Engineer: The site on this target, an ATPase component of an ABC transporter with duplicated ATPase domains, combines hydrophobic strands with a polar, glycine-rich loop. How does a 63-residue minibinder cover the greasy side chains while satisfying the polar groups around them?

The target sequence is: MSLLEITGLTHSFGENLLYKNAGFTLNKGEHIGIVGQNGTGKSTLIKICTEQIIPDSGRIIWQPNITIGYLDQYAEIDHTLTMKEFLKSAFAKLFEIEIQVMQLYEKAADGDMKNLELAAYYQEQLETHDFYSIDTAIERVANGLGLLAIGLDRPIIEMSGGQRAKVILAKLLLEKPDVLLLDEPTNFLDKDHVAWLAEYLSSLGKCFFSCFP

The starting binder is: MSHREERLRVPINEEDFGKALNYRLGGWKVIILLNESYPVDEVNVYLDLESNIPTAEFIKRPR

A model of the two together, with the target as the first chain:
Amino acid sequence: MSLLEITGLTHSFGENLLYKNAGFTLNKGEHIGIVGQNGTGKSTLIKICTEQIIPDSGRIIWQPNITIGYLDQYAEIDHTLTMKEFLKSAFAKLFEIEIQVMQLYEKAADGDMKNLELAAYYQEQLETHDFYSIDTAIERVANGLGLLAIGLDRPIIEMSGGQRAKVILAKLLLEKPDVLLLDEPTNFLDKDHVAWLAEYLSSLGKCFFSCFP
Amino acid sequence: MSHREERLRVPINEEDFGKALNYRLGGWKVIILLNESYPVDEVNVYLDLESNIPTAEFIKRPR
């Protein structure tokens, strides 16, 4: 069953015909590489897939409830954060739940059994979502992208543009998108990083869709 | 002829050929974008037997 199906795709940019009746599919666990010279529509295809551009005609059908991770390497980052703090922000929802659990248990000590039942429910959500393994997950992804050598306690402000792009990618991976879309990532990823990334996503049954110069 | 897969062979440059071949060897599906688009279900890359010119073969299956 395909995660993405494109049929009859036709699109021009000005006088340039980029696609005419083009099509392809992305199946679970597949990786797609887009090859072509500059100006042939590599980035435009990614933008069409992410609904940033409406094609002249054709159908783009994503499987329902698929999460798409699109890397914006120029995304704004709070420069006062360390790498670890930034990566932990991928789990902000779980940390909010943890706070609720602690508050509910504190209220339950006053004899309110309703709060105990709510705390147990939220505690189960933390366990189901691997909350107690977050540090391990951060280290795995950071190691795969060569970020551990830099140091998890390094302030973002001290990092290069390429290092920041890797940190943004690491956070996106920790958010566990079903499909990762990268537009010309070779500015900050080498061949070994791309290979690691493809294998990492494959091990989770996730997809990698990228164009390279 | 109308119920058979269609195949279109187009020369490609060595850079695109090398990238496409590396992806196919790594188990990736490949999309090759040229200045002209071709409707495809599958793309193969090879060196033409007589000319040794890198070539992409675009395959469109019926239905």

Analyst: All structures and binding effects here come from computation rather than measurement. At the start, the binder's third strand pairs with the target's backbone at His31, Gly33 and Val35, and neighbouring loops add contacts around it.

Engineer: What do the binder mutations L33S and Y38F do?

Analyst: Predicted affinity decreases. The binder's Leu33, on the third strand, rests against the target's Tyr19, Ile34 and Thr40 through Lys42, while its loop residue Tyr38 has no lasting contact. The mutant cannot be placed reliably. Small, polar serine probably gives up useful hydrophobic burial, though the two mutations are not separated.

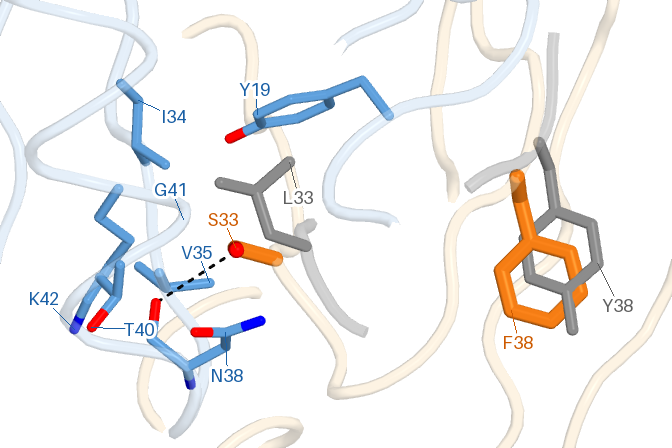
L33S and Y38F near the target's Tyr19, Ile34 and Lys42, with old side chains gray, new ones orange and target residues blue. Only one of the repeated predictions is pictured each time, with dashes for its possible hydrogen bonds; the text goes by what most predictions agree on, which may be fewer bonds.

Engineer: How about D16S with K19E?

Analyst: This mutant is expected to be a weaker binder. Both original loop residues touch the target's Val35. Asp16 also hydrogen-bonds to the target's Gln37, and Lys19 to the backbone of its Pro213. No dependable bound structure emerges, so shortening one side chain or reversing the other's charge could be responsible.

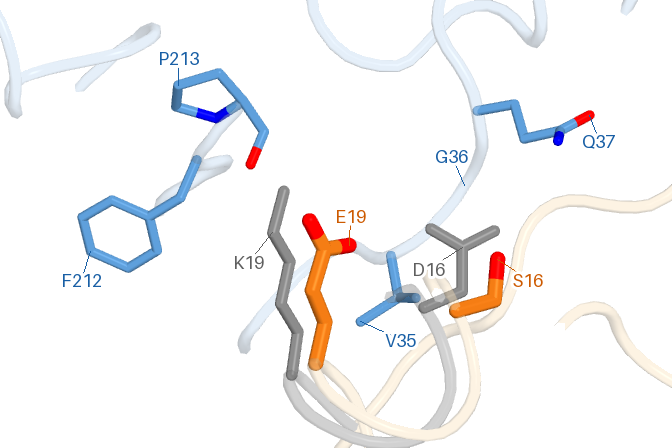
D16S and K19E beside the target's Val35, Gln37 and Pro213.

Engineer: And I31P with L33F?

Analyst: It comes out far behind in the prediction. The binder's Ile31 lies against the target's Phe24, Ile32, Ile34 and Leu45, and pairs with the backbone of Gly33 and Val35. Proline lacks an amide hydrogen and plausibly breaks that pairing, while phenylalanine may crowd the space Leu33 fills. Both are inferences, since the mutant's placement is uncertain.

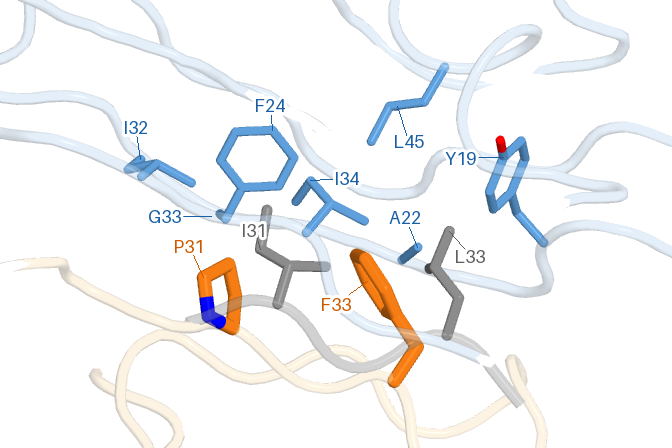
I31P and L33F with the target's Tyr19, Phe24, Ile32 and Ile34.

Engineer: What happens with N13H?

Analyst: Predicted affinity is about unchanged. In this binder loop, asparagine grazes the target's Gln37 and histidine leans on it more fully. The binder's Asp16 gains contact with the target's Gly36, while its Trp28 loses the target's Ala198. The starting design remains the current lead.

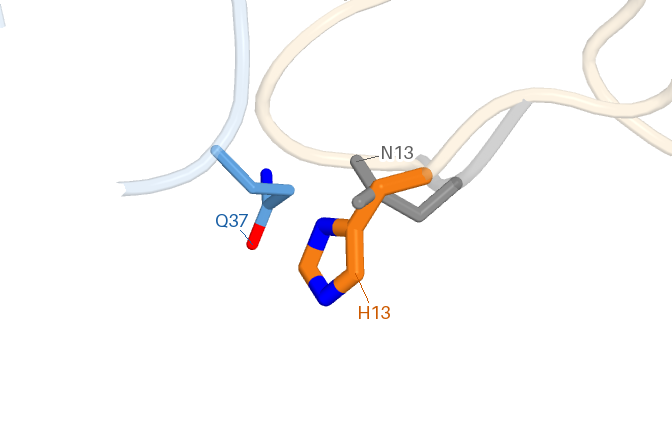
N13H next to the target's Gln37.

Engineer: What about A20L plus Y23W?

Analyst: Predicted affinity decreases sharply. The binder's Tyr23, on the second strand, covers the target's Gly33, Val35 and Phe212, and Ala20, in the preceding loop, just reaches that valine. Both replacements are larger and may not fit, but there is no trustworthy complex to confirm a clash.

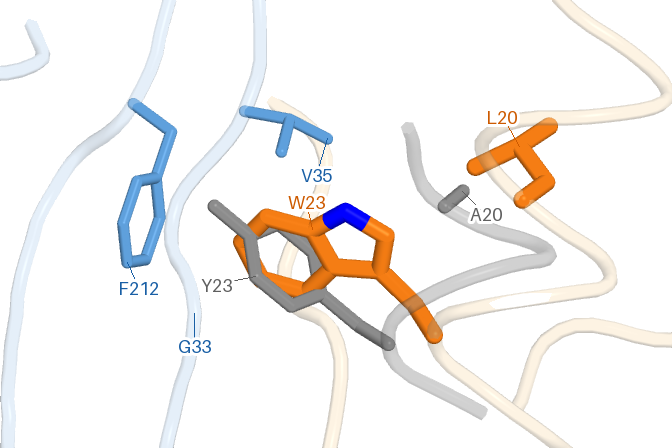
A20L and Y23W near the target's Gly33, Val35 and Phe212.

Engineer: How does K19E fare alongside W28Y?

Analyst: The mutant comes out behind in the prediction, with no settled binding position. The binder's Trp28, on the third strand, spans the target's His31 through Gly33, Val194, Ala198 and Phe208. Tyrosine offers less ring surface to that broad patch. However, K19E also replaces the lysine that bonds to the target's Pro213, so the blame cannot be assigned.

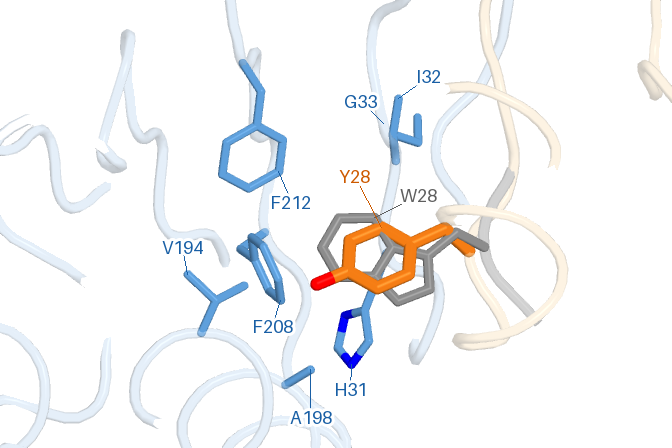
W28Y among the target's His31, Val194, Ala198 and Phe208.

Engineer: What do L8I and T55I do?

Analyst: This mutant is expected to be a stronger binder, and it becomes the current lead. The positions lie on the binder's first and fifth strands, and neither keeps a target contact before or after, so contacts do not explain the gain. Isoleucine suits strands and might support the binder's own fold.

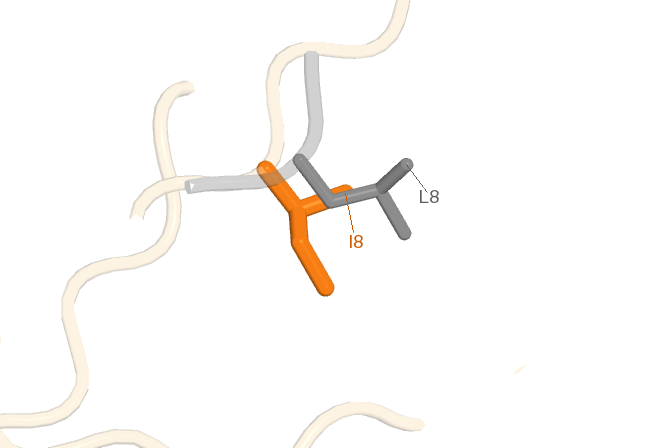
L8I, with no target residue close enough to be drawn.

Engineer: And L33Y with N35Q?

Analyst: It is expected to be a much weaker binder than the current lead. The binder's loop residue Asn35 only skims the target's Leu17 and Thr40, whereas Leu33 is well surrounded. Tyrosine may be too bulky there or bury an unpartnered hydroxyl. Without a reliable complex, a cost from the longer glutamine is also possible.

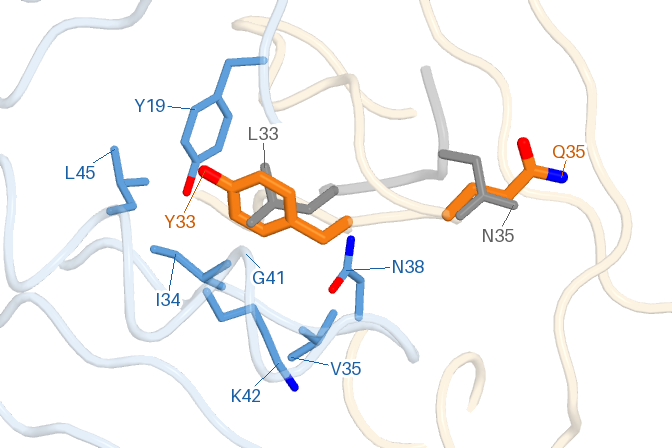
L33Y and N35Q near the target's Tyr19, Ile34, Gly41 and Lys42.

Engineer: How about I31R and P39L?

Analyst: Predicted affinity decreases greatly. In the current lead, Ile31 sits among the target's Phe24, Ile32, Leu45 and Phe209, while the loop residue Pro39 brushes the target's Asn21 through Gly23. The mutant finds no convincing placement. Burying a charged arginine among nonpolar groups is a likely cost, although removing proline could also loosen the loop.

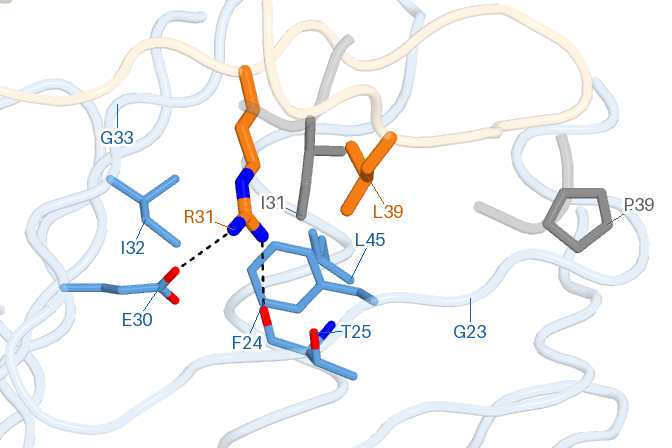
I31R and P39L with the target's Gly23, Phe24, Ile32 and Leu45.

Engineer: What if D16S is paired with K19F?

Analyst: That comes out far behind in the prediction, and its contacts cannot be read with confidence. Phenylalanine's side chain cannot donate lysine's hydrogen bond to the target's Pro213, and serine may fall short of the target's Gln37. Glutamate lacks that donor too, which fits the K19E mutants, but none of these changes the binder's Lys19 alone.

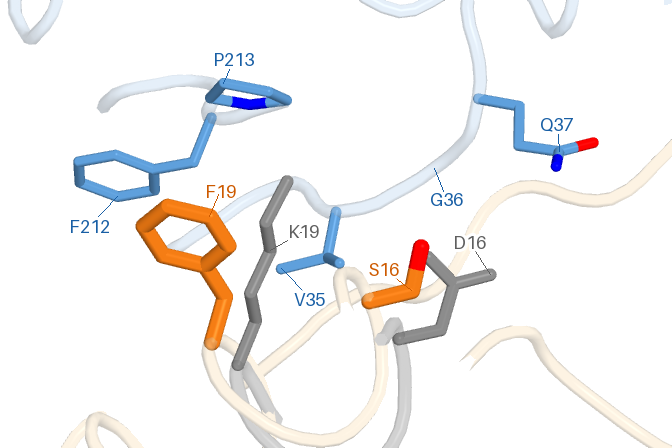
D16S and K19F beside the target's Val35, Gln37 and Pro213.

Engineer: And D16S paired with S37K?

Analyst: Predicted affinity increases, and both mutations join the current lead. The binder's Ser37 touches the target's Tyr19, whereas the longer Lys37 lies along Leu17 and Leu18 and hydrogen-bonds to the backbone of Leu18 and Thr40. In the same binder loop, Pro39 gains contact with the target's Lys20, and Val40 pairs with the backbone of the target's Asn21 and touches Ala22.

The binder's Ser16 loses the bond to the target's Gln37 and hardly reaches Val35, so that bond is dispensable here. The contacts suggest that lysine supplies the benefit, though no mutant isolates it.

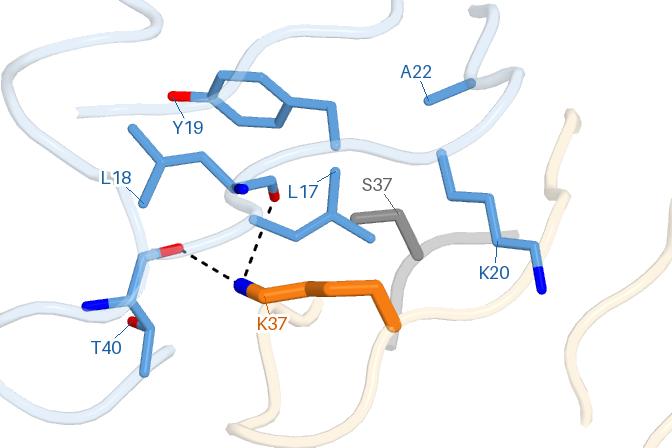
S37K near the target's Leu17, Leu18, Tyr19 and Thr40.

Engineer: What comes of Y38F with V40M?

Analyst: The mutant is expected to be a much weaker binder. The binder's Val40 makes backbone hydrogen bonds with the target's Asn21 and Gly23, but Met40 merely grazes Gly23 and Phe24. Phe38 drops tyrosine's faint contact with the target's Lys20. The binder's Lys37 also loses the target's Leu17 and its bond to Leu18, and Lys29 stops resting against the target's Glu30. Beta-branched valine may hold this loop extended for pairing, though Y38F could contribute to the loss.

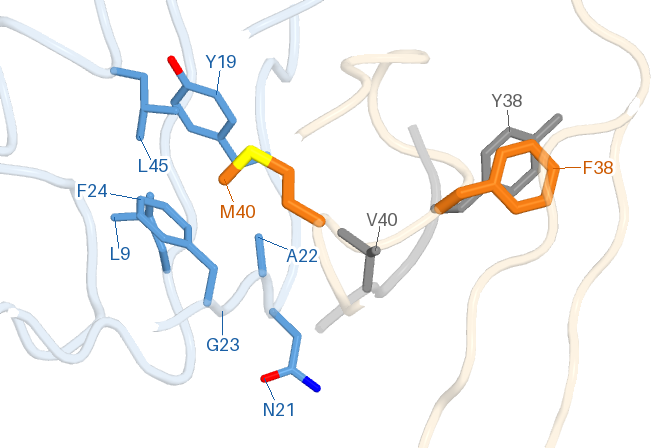
Y38F and V40M by the target's Asn21, Ala22, Gly23 and Phe24.

Engineer: What does N22T do?

Analyst: It comes out ahead in the prediction and is carried into the current lead. Asn22, on the binder's second strand, has no persistent contact, and Thr22 only brushes the target's Gly23 and Phe24. The binder shifts, however. Its Gly18 and Lys19 now hydrogen-bond to the backbone of the target's Lys20, while Lys19 leaves the target's Val35 and Pro213, and Tyr23 leaves the target's Gly33. Threonine favors strand geometry, so it may act indirectly through this rearrangement.

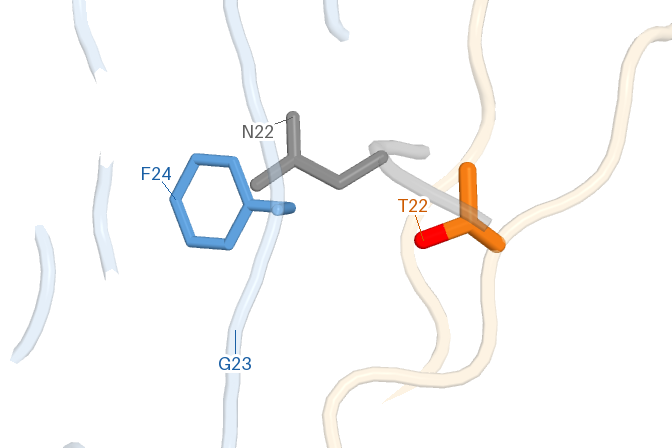
N22T near the target's Gly23 and Phe24, with the old binder laid onto the new pose.

Engineer: How about W28Y with I53E?

Analyst: Predicted affinity decreases steeply, and no bound arrangement is well supported. The binder's Trp28 and fifth-strand Ile53 both touch the target's Phe212, and Ile53 also meets the target's Val194. A smaller ring and a carboxylate probably suit this nonpolar surface poorly, but their separate costs are unknown.

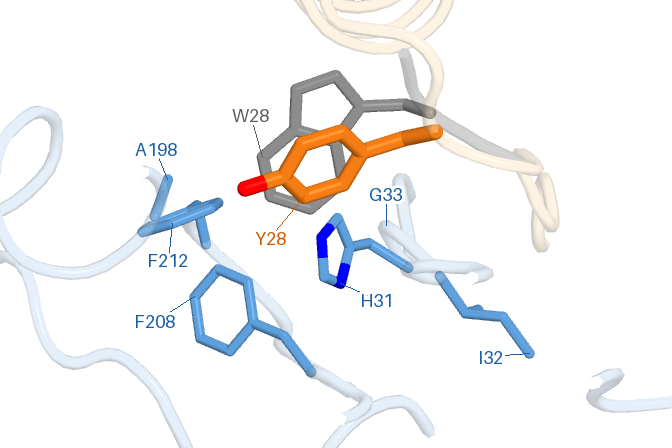
W28Y with the target's His31, Phe208 and Phe212.

Engineer: And I31L with Y38M?

Analyst: This mutant comes out about level in the prediction, so the current lead stays. The binder's Leu31 keeps isoleucine's backbone pairing and its contacts with the target's Phe24, Ile32 and Ile34, suggesting that a similar aliphatic group serves. Met38 keeps tyrosine's contact with the target's Gly39 and adds Gln37, while the binder's Leu33 loses the target's Tyr19.

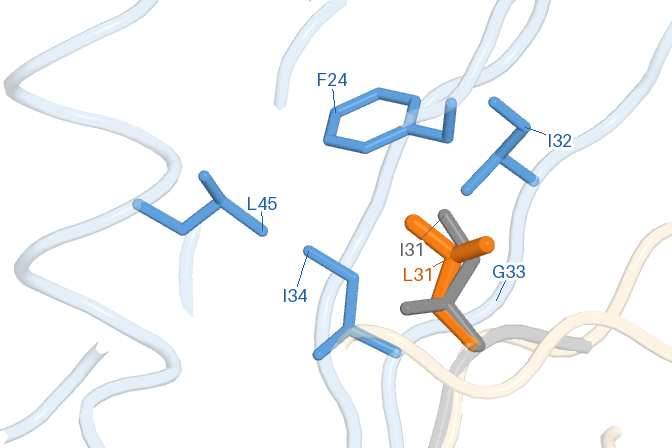
I31L among the target's Phe24, Ile32, Ile34 and Leu45.

Engineer: What about K29R with Y38L?

Analyst: It is expected to be a far weaker binder. The binder's third-strand Lys29 hydrogen-bonds to the target's Thr25, forms a salt bridge with Glu30, touches Ile32 and pairs with the backbone of His31 and Gly33. Arginine keeps the charge, but its broad, flat tip may not fit those partners. The mutant's placement is unresolved, and replacing Tyr38, which touches the target's Gly39, may also matter.

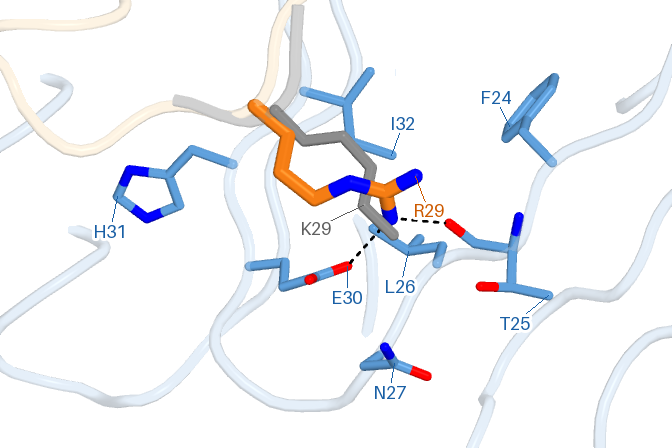
K29R beside the target's Thr25, Glu30 and Ile32.

Engineer: Which design is best overall?

Analyst: The one carrying L8I, D16S, N22T, S37K and T55I. It comes out far ahead of the start in the prediction, with a confidently modelled interface.

Its sequence is: MSHREERIRVPINEESFGKALTYRLGGWKVIILLNEKYPVDEVNVYLDLESNIPIAEFIKRPR

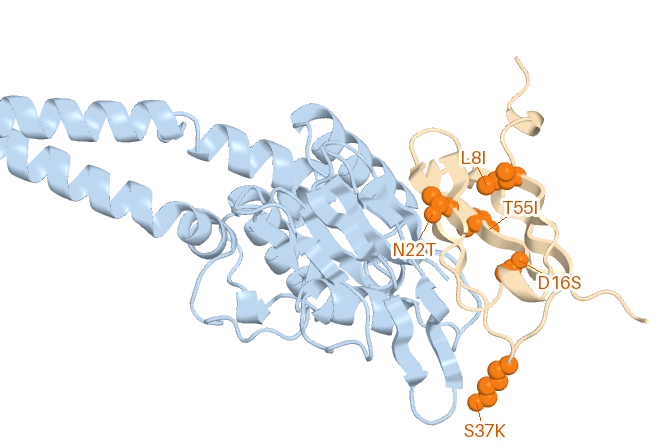
The whole final complex, with the target pale blue, the binder pale orange and side chains that differ from the start as orange spheres.

Engineer: So what does this target want from a binder?

Analyst: The predictions favor a strand paired with the target's His31, Gly33 and Val35. Along that binder strand, they favor a broad aromatic at Trp28, Lys29 facing the target's Thr25 and Glu30, isoleucine or leucine at position 31, and Leu33 beside the glycine-rich loop. The binder's Ile53 and Pro54 extend the nonpolar cover over the target's Phe212.

Around this core, they favor threonine at binder position 22, with Gly18 and Lys19 bonding to the target's backbone, and retaining Val40. Lys37 arrives with a predicted gain, although its contacts are not prominent in the final complex. There, the binder's Arg24 and Asp48 form salt bridges with the target's Glu30 and Lys191, respectively.

The warnings are tentative because they come from paired mutations. On the binder, the predictions disfavor proline or arginine at position 31, serine or aromatics at 33, tyrosine at 28, arginine at 29, glutamate at 53, glutamate or phenylalanine at 19, and added bulk at 20 and 23.